Researcher: The target is a Bacteroidota MmcQ/YjbR family DNA-binding protein, possibly just one domain of it: MEVDEIFDYALSLPHTEGTTPFGPDVIVFKTYQKVFLLLTLQSEPIRMNYKANPDDIMMQREEYPDFIFPGYHMNKKHWNTLHINRSIPTKLVKQWIQNSYLLVQPKKAKKQGK

The starting binder is a nanobody: QVQLQESGGGLEQPGGSLRLSCATSGVTFKLYYMGWYRQAPGKQRELVATFINGVGPYYADFVEGRFTISRDNAKNTVYLQMNGLRPEDTAVYYCHARSLRGTSSRPPQYWGQGTQVTVSS

The two are predicted to dock like this:
Amino acid sequence: MEVDEIFDYALSLPHTEGTTPFGPDVIVFKTYQKVFLLLTLQSEPIRMNYKANPDDIMMQREEYPDFIFPGYHMNKKHWNTLHINRSIPTKLVKQWIQNSYLLVQPKKAKKQGK
Amino acid sequence: QVQLQESGGGLEQPGGSLRLSCATSGVTFKLYYMGWYRQAPGKQRELVATFINGVGPYYADFVEGRFTISRDNAKNTVYLQMNGLRPEDTAVYYCHARSLRGTSSRPPQYWGQGTQVTVSS
């Protein structure tokens, strides 16, 4: 999944804003003021930090050990770092972005956004 | 082909104002960071302001609220409104575009020719 596709998909999610609190090389995506995605544009490879539930965190790292690592500068119990690549199917990366978004949503907003 | 052309530079007095324009072609604003850099004599080129669609603009600390980046999608033009000009703002100002396409940390980047801003002391 390419970087512009990740950017567009993250911003398409309801009540989402992108910000650059550390300068333009790190885009922080928030929903209802909660961070759910970070894009680090200066790293090689480019990195996407995302949240996942505890059961999925380890399974994702084990299934994609060349691309998914413990969250960089984040709580490793709740965050993974994906090295951006073209090997993992776009549909699966979108599912990880959406799941991160849903995990930080207010309970009321989750019910409305189904 | 991406092309960037700056205009609106010139000589101004301290406290004065200038509006820089960057005419663009071959740029899809949704897919590019659009911004302004400056380079004073004997100094390295430094970021002034940049933005991408759907994300608020970023300003360097030295801007101190004096400059505003904006765009006109119908004219394919990016602006820098410069107010409260100071002698230290004297530099060549460059329009800059950075693509978000691909998976590389080294995306295509494009620069204008530059426009001189001179603030008399």
């Amino acid at each position: 999944m390419e970087v512009d596709e990740i950017f567009d998909y993250a911003l398409s999610l309801p009540h989402t804003e992108g910000t650059t609190p550390f300068g333009p090389d790190v885009i922080v995506f928030k929903t209802y003021q909660k961070v759910f995605l970070l894009l680090t544009l200066q790293s090689e490879p480019i990195r996407m930090n995302y949240k996942a539930n505890p059961d999925d965190i380890m399974m994702q790292r084990e299934e994609y050990p060349d691309f998914i690592f413990p969250g960089y500068h984040m709580n490793k119990k709740h965050w993974n770092t994906l090295h951006i690549n073209r090997s993992i199917p776009t549909k699966l990366v979108k599912q990880w972005i959406q799941n991160s978004y849903l995990l930080v949503q207010p309970k009321k907003a989750k019910k409305q956004g189904k | 082909q991406v092309q960037l052309q700056e205009s609106g530079g010139g000589l101004e007095q301290p406290g004065g104002s200038l509006r820089l324009s960057c005419a663009t072609s071959g740029v899809t604003f949704k897919l590019y960071y659009m911004g302004w850099y400056r380079q004073a004599p004997g100094k390295q080129r430094e970021l002034v302001a940049t933005f991408i669609n759907g994300v608020g603009p970023y300003y360097a600390d030295f801007v101190e609220g004096r400059f505003t980046i904006s765009r006109d999608n119908a004219k394919n033009t990016v602006y820098l409104q410069m107010n409260g000009l100071r002698p230290e703002d004297t530099a060549v100002y460059y329009c800059h575009a950075r693509s978000l396409r691909g998976t590389s940390s080294r995306p295509p980047q494009y620069w204008g020719q530059g426009t001189q801003v001179t603030v008399s002391s």

Where do they meet?

Modeller: Structures and binding effects here are all predictions, not measurements. Numbering runs sequentially along each chain, without an antibody scheme. The nanobody's CDR1 and CDR2 cover target Phe7, Pro24 and Ile27. CDR3 runs along the target's acidic N-terminal segment, Glu2 to Asp4, and reaches the loops around Glu44 and Arg86.

Researcher: What do the binder edits p.Tyr58Asp and p.Ser104Asp do?

Modeller: They are predicted to be severely damaging, with no reliable pose. Tyr58 in CDR2 originally rests on target Gly23 and Pro24, while Ser104 in CDR3 grazes target Glu44. Losing the ring or adding charge near that glutamate could be responsible.

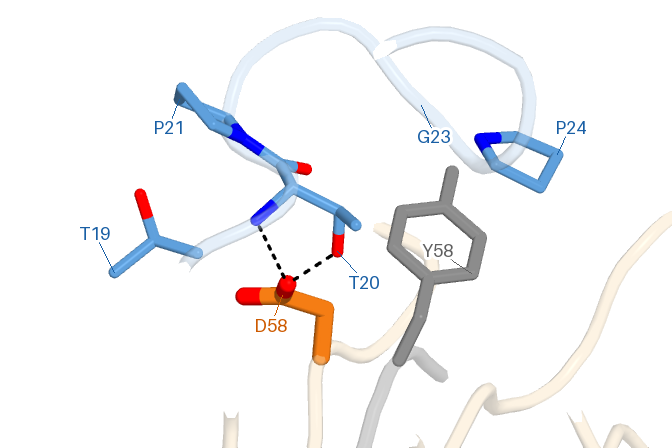
Binder edit p.Tyr58Asp near target Gly23 and Pro24, with the old side chain gray, the new one orange and target residues blue. Here and below, any dashes link polar atoms that lie close in one sampled model; the discussion ignores those that don't recur across predictions.

Researcher: And p.Thr50Ser with p.Arg101Thr?

Modeller: The pair is predicted to be tolerated, though the starting design remains the current lead. Serine, a methyl smaller, loosens CDR2's contact with target Pro24. Position 101 in CDR3 only brushes target Asp4 either way, so probably has little to lose.

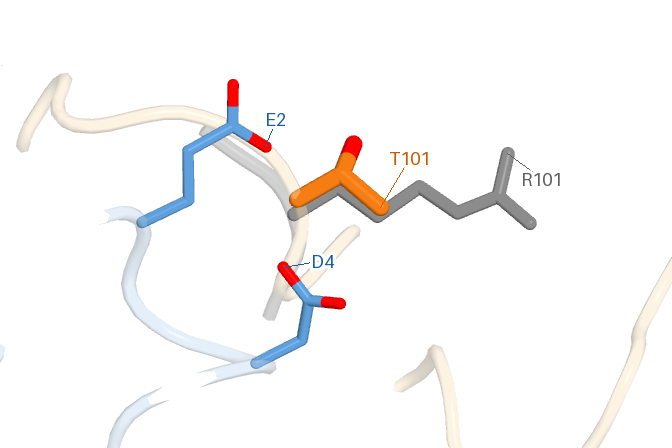
Binder edit p.Arg101Thr beside target Glu2 and Asp4.

Researcher: What about p.Tyr58His, p.Arg98Leu and p.Thr103Tyr?

Modeller: The modelled interface deteriorates sharply. His58 hydrogen-bonds to the target's Thr20 backbone but leaves Pro24. In CDR3, leucine cannot reproduce Arg98's salt bridge to target Asp25 or hydrogen bond to the Leu41 backbone. Tyr103 bonds to target Glu2 instead of Arg86 and leaves Ile84. The new bonds apparently fail to compensate.

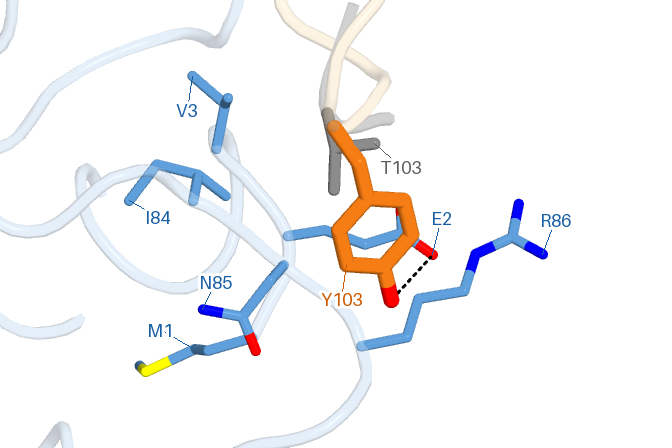
Binder edit p.Thr103Tyr among target Glu2, Ile84, Asn85 and Arg86.

Researcher: How do p.Tyr33Asp, p.Leu100Ala and p.Arg101Ser fare?

Modeller: They score far below the current lead and yield no dependable pose. Tyr33 in CDR1 normally covers target Pro24 and Ile27, and Leu100 in CDR3 covers Phe7 and Leu41. Stripping both hydrophobic side chains seems likelier to matter than changing the peripheral Arg101.

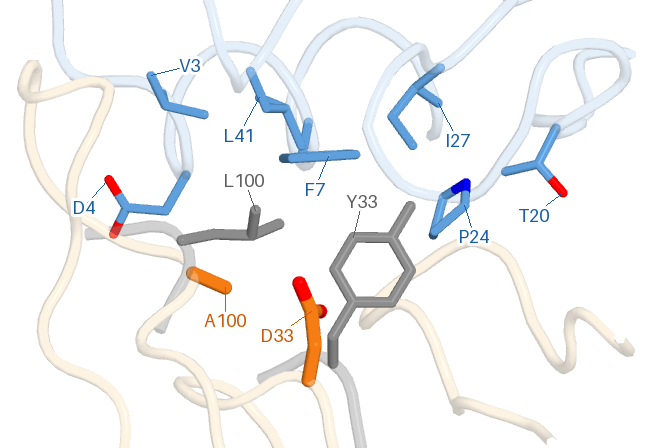
Binder edits p.Leu100Ala and p.Tyr33Asp near target Phe7, Pro24, Ile27 and Leu41.

Researcher: Next come p.Thr50Arg and p.Gly54Ser.

Modeller: This design is predicted to bind much more weakly. Arg50 trades packing on target Pro24 for a salt bridge to Asp25, and binder Tyr33 loses Pro24 and Ile27. Position 54 in CDR2 stays marginal, by target Leu11. A long, charged side chain may disrupt this nonpolar patch.

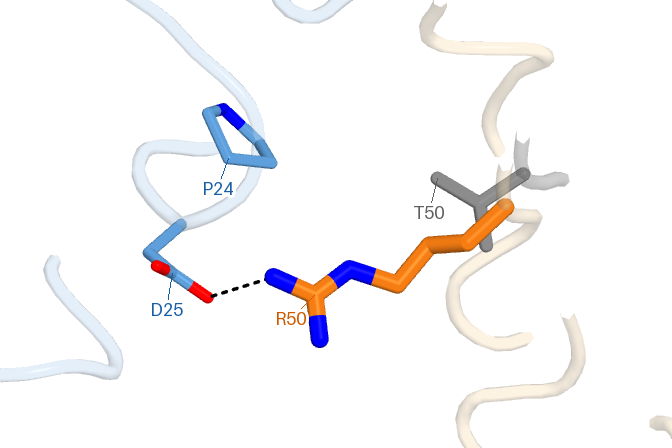
Binder edit p.Thr50Arg with target Pro24 and Asp25.

Researcher: What happens with p.Tyr33Phe, p.Thr50Leu and p.Ser105Gly?

Modeller: The modelled interface improves, and this becomes the current lead. Without its hydroxyl, residue 33 gives up a hydrogen bond to the target's Pro24 backbone and settles on Phe7 and Leu41. Leu50 keeps the Pro24 contact, and binder Ile52 gains Pro24 and Ile27. Gly105 in CDR3 lacks serine's side-chain bond to target Glu44, but its backbone bonds to Ser43 and Glu44. Better hydrophobic packing is plausible, though no edit is isolated.

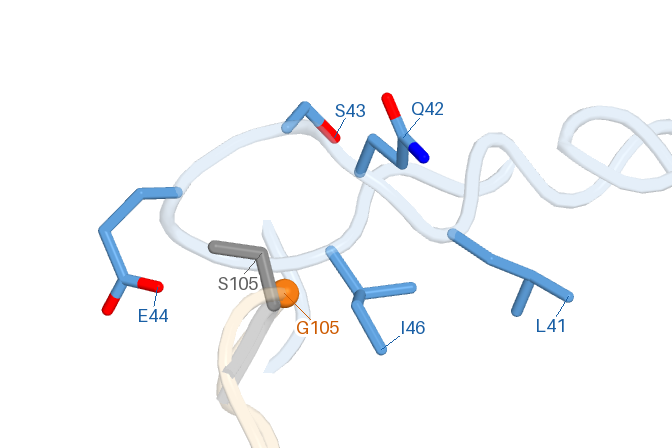
Binder edit p.Ser105Gly beside target Gln42, Ser43 and Glu44.

Researcher: From there, what about p.Leu100Lys and p.Gly102Glu?

Modeller: The result falls far below the new lead in the predictions. Lys100 retains leucine's contacts with target Asp4, but Glu102 loses glycine's backbone hydrogen bonds to target Glu2 and Val3. This stretch of CDR3 may need glycine's small size and flexibility.

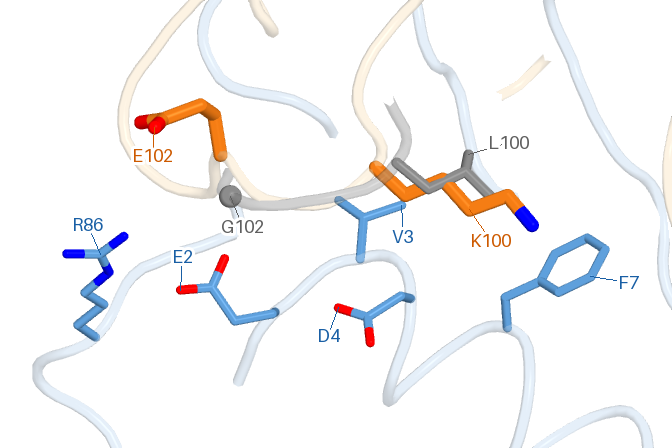
Binder edits p.Gly102Glu and p.Leu100Lys near target Glu2, Val3 and Asp4.

Researcher: And p.Leu100Asn with p.Gly105Asn?

Modeller: Weaker binding is predicted. Asn100 keeps the backbone bond to target Asp4 but loses leucine's packing there. Asn105 hydrogen-bonds to the target's Gln42 and Ser43 backbone, while binder Arg98 and Thr103 lose their bonds to Leu41 and Ile46. The local gain may cost CDR3 its fit elsewhere.

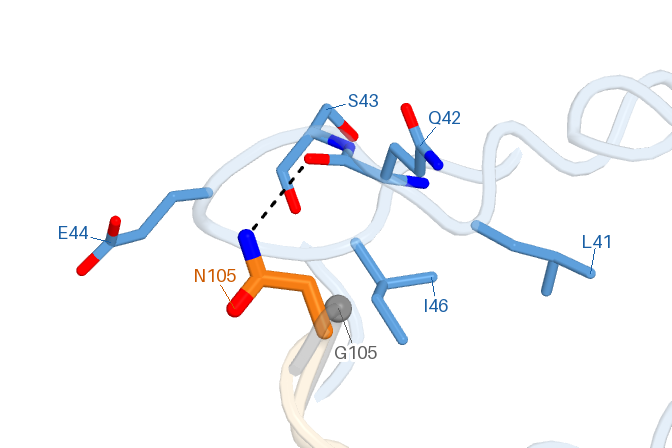
Binder edit p.Gly105Asn against target Gln42, Ser43 and Glu44.

Researcher: The next step combines p.Arg98Gln and p.Gly102Ser.

Modeller: That is predicted to be very damaging, and the pose shifts. The shorter, neutral Gln98 loses target Leu41 and finds no lasting partner. Ser102 bonds through its backbone to target Glu2 and Arg86, but no longer to Val3. Either loss could unsettle CDR3.

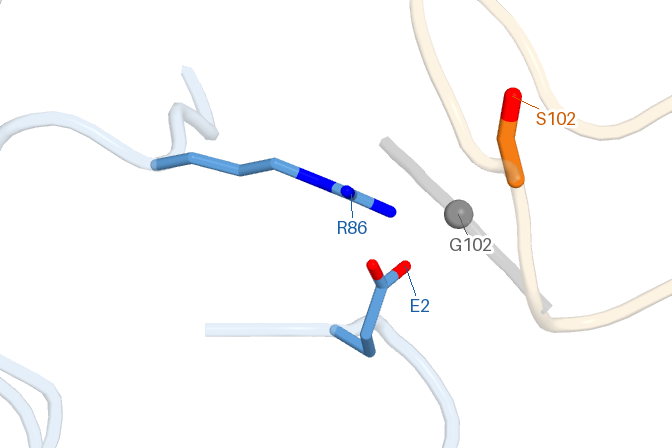
Binder edit p.Gly102Ser with target Glu2 and Arg86.

Researcher: What of p.Phe33Pro, p.Ile52Leu and p.Gly54Phe?

Modeller: They score far lower, without a credible pose. Proline removes the ring lying on target Phe7 and Leu41 and restricts the backbone. Leucine reshapes the side chain on target Pro24 and Ile27, and Phe54 adds bulk near Leu11. Their effects cannot be separated.

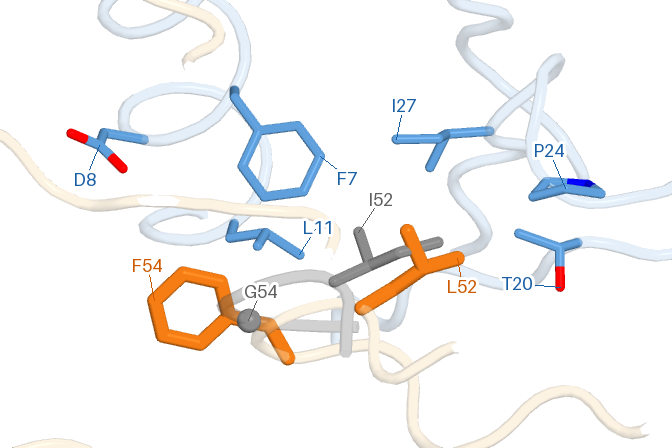
Binder edits p.Ile52Leu and p.Gly54Phe near target Phe7, Leu11, Pro24 and Ile27.

Researcher: Then p.Ile52Val, p.Asn53Thr and p.Thr103Lys?

Modeller: Much weaker binding is expected. The smaller Val52 touches target Thr20 instead of Pro24 and Ile27, while position 53 in CDR2 still only skims Phe7. Lys103 loses threonine's backbone bond to target Ile46 and packing on Ile84 and Asn85. Two separate footholds go, which probably explains the drop.

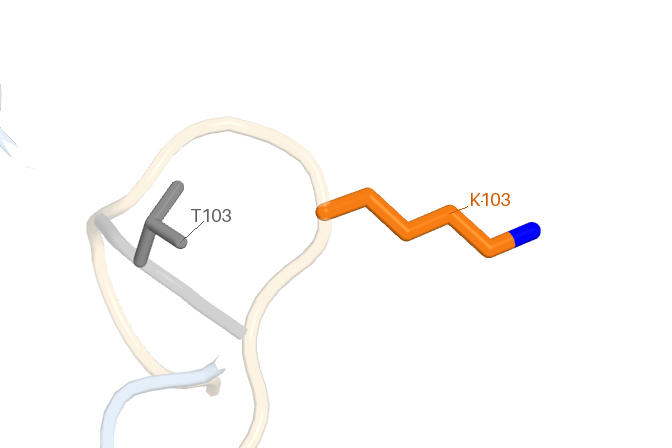
Binder edit p.Thr103Lys, with the old binder overlaid on the new pose and no target residue near enough to draw.

Researcher: How about p.Val55Leu, p.Ser104Gly and p.Gly105Phe?

Modeller: They are predicted to be tolerated, leaving the current lead in place. In CDR2, Leu55 keeps valine's contacts with target Gly18 and Thr19 and adds Phe7, Leu11 and Ile27. Binder Tyr32 also engages target Asp4, Phe7 and Asp8. However, Gly104 loses serine's bond to target Glu44, and Phe105 makes no stable contact. Gains and losses may cancel.

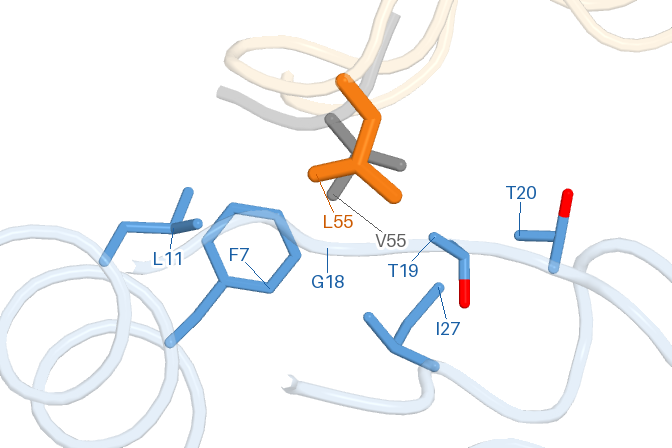
Binder edit p.Val55Leu among target Phe7, Leu11, Gly18, Thr19 and Ile27.

Researcher: What do p.Leu100Glu and p.Gly102Ser give?

Modeller: A steep deterioration of the modelled interface. Glu100 keeps the backbone bond to target Asp4 and packs on Val3, but brings negative charge to an acidic segment. Ser102 loses both of glycine's bonds, to target Glu2 and Val3. Repulsion and crowding could each contribute.

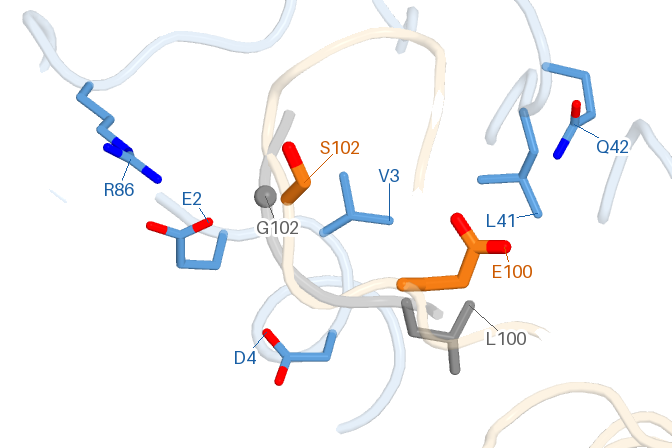
Binder edits p.Gly102Ser and p.Leu100Glu near target Glu2, Val3 and Asp4.

Researcher: And p.Leu50Met, p.Ile52Leu and p.Arg101Tyr?

Modeller: These score far below the current lead. Met50 still rests on target Pro24, and Tyr101 remains peripheral. Leu52 leaves target Pro24 and Ile27 for Phe7, binder Phe33 moves the opposite way, and binder Arg98 loses Leu41. The rearrangement suggests that shape matters here as well as hydrophobicity.

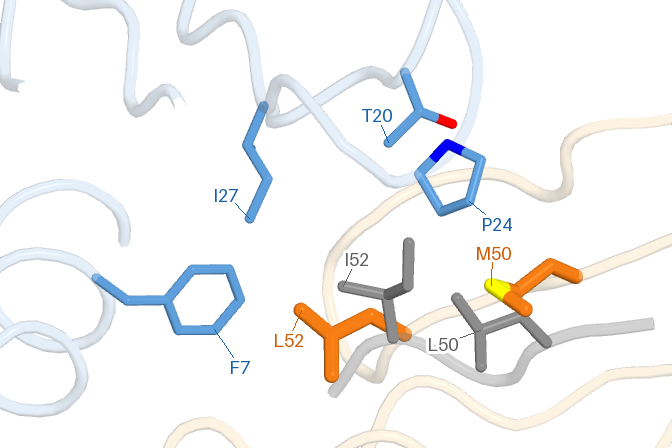
Binder edits p.Ile52Leu and p.Leu50Met around target Phe7, Pro24 and Ile27.

Researcher: What about p.Asn53Asp, p.Leu100Ile and p.Thr103Asn?

Modeller: Together they are predicted to be highly damaging. Asp53 hardly reaches target Phe7 and Leu11, much like asparagine. Ile100 packs on target Asp4 and Phe7 but loses the backbone bond, perhaps because it branches close to the main chain. Asn103 only grazes target Ile46, Ile84 and Asn85, which threonine engages.

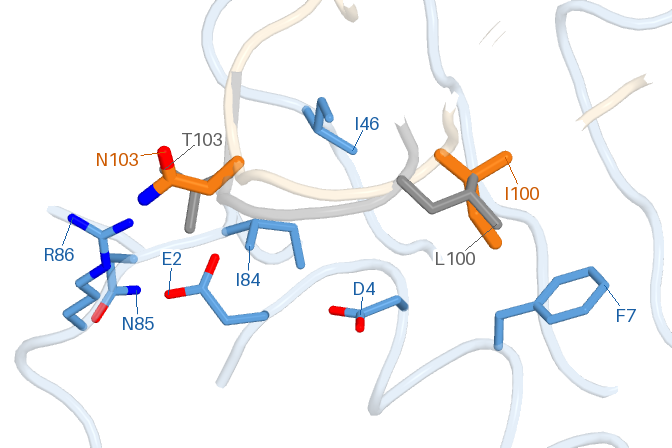
Binder edits p.Thr103Asn and p.Leu100Ile with target Asp4, Phe7, Ile46 and Ile84.

Researcher: Next are p.Ile52Met, p.Asn53Phe and p.Arg101Tyr.

Modeller: The design scores far lower, and no trustworthy pose emerges. Flexible methionine replaces the branched side chain on target Pro24 and Ile27, and two marginal positions gain rings. Without a pose, the cause stays uncertain.

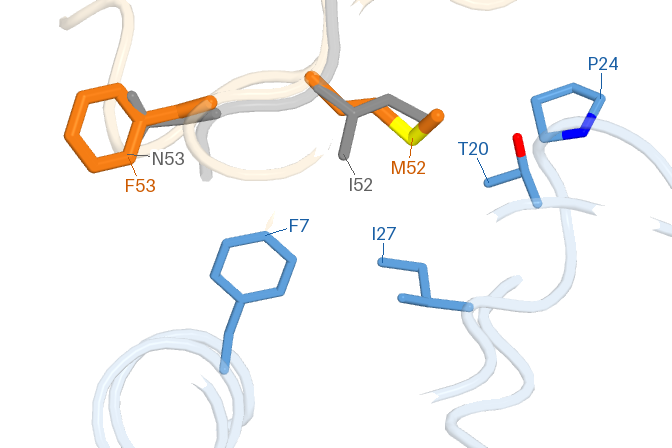
Binder edits p.Ile52Met and p.Asn53Phe near target Phe7, Pro24 and Ile27.

Researcher: What happens with p.Gly105Ser and p.Pro107Gly?

Modeller: The nanobody is predicted to bind more tightly, and both edits enter the current lead. The restored Ser105 hydrogen-bonds to target Glu44 through side chain and backbone, bonds to the Ser43 backbone, and packs on Gln42 and Ile46. Binder Tyr32 gains target Asp4, Phe7 and Asp8. Position 107 has no steady contact before or after, so glycine could help indirectly by freeing CDR3.

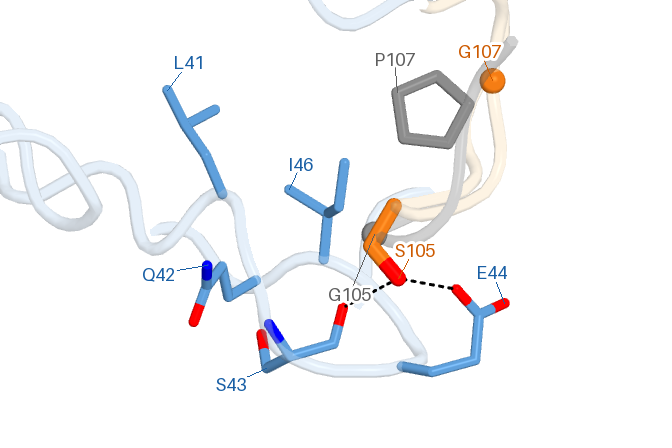
Binder edits p.Gly105Ser and p.Pro107Gly, with target Gln42, Ser43, Glu44 and Ile46.

Researcher: And p.Tyr58Thr, p.Leu100Arg and p.Gly102Arg?

Modeller: The modelled interface deteriorates greatly. Thr58 trades target Gly23 for Thr20. Arg100 forms a salt bridge with target Asp8 but loses leucine's packing on Val3 and Leu41, while binder Lys30 loses its own bridge to Asp8. Arg102 keeps the bond to target Val3 but not Glu2. Complementary charge apparently cannot replace close fit.

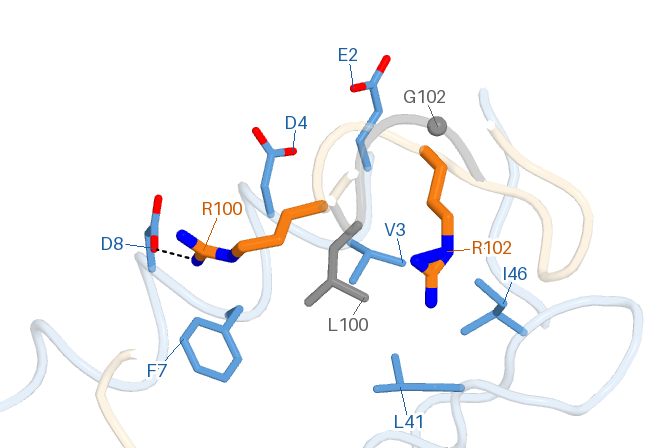
Binder edits p.Leu100Arg and p.Gly102Arg near target Glu2, Val3, Asp8 and Leu41.

Researcher: Which design is best overall?

Modeller: The current lead, carrying p.Tyr33Phe, p.Thr50Leu and p.Pro107Gly, with Ser105 restored. It scores far above the start and has a confidently predicted interface: QVQLQESGGGLEQPGGSLRLSCATSGVTFKLYFMGWYRQAPGKQRELVALFINGVGPYYADFVEGRFTISRDNAKNTVYLQMNGLRPEDTAVYYCHARSLRGTSSRGPQYWGQGTQVTVSS

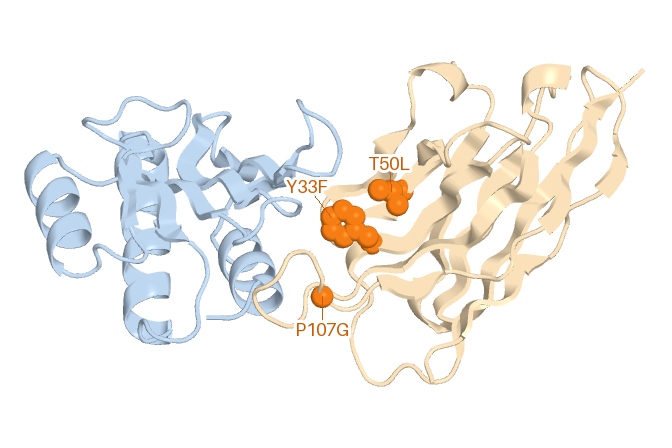
The final complex, with the target pale blue, the binder pale orange and side chains differing from the start as orange spheres.

Researcher: So what does this target want from a binder?

Modeller: The predictions favor hydrophobic cover over target Phe7, Pro24, Ile27 and Leu41, supplied by binder Phe33, Leu50, Ile52, Tyr58 and Leu100. Binder Lys30 and Tyr32 add polar contacts with target Asp8.

In CDR3, they favor leucine at 100 and glycine at 102, whose backbones bond to target Glu2, Val3 and Asp4. Arg98 reaches the target's Leu41 backbone, compact Thr103 fits against Ile84 and Asn85, and serines at 104 and 105 bond to Glu44.

They argue against adding charge to the hydrophobic patch, trading packing for salt bridges, or replacing binder Ile52, Leu100 or Gly102, even with similar residues. Because the edits always come in groups, each single-position preference remains an inference.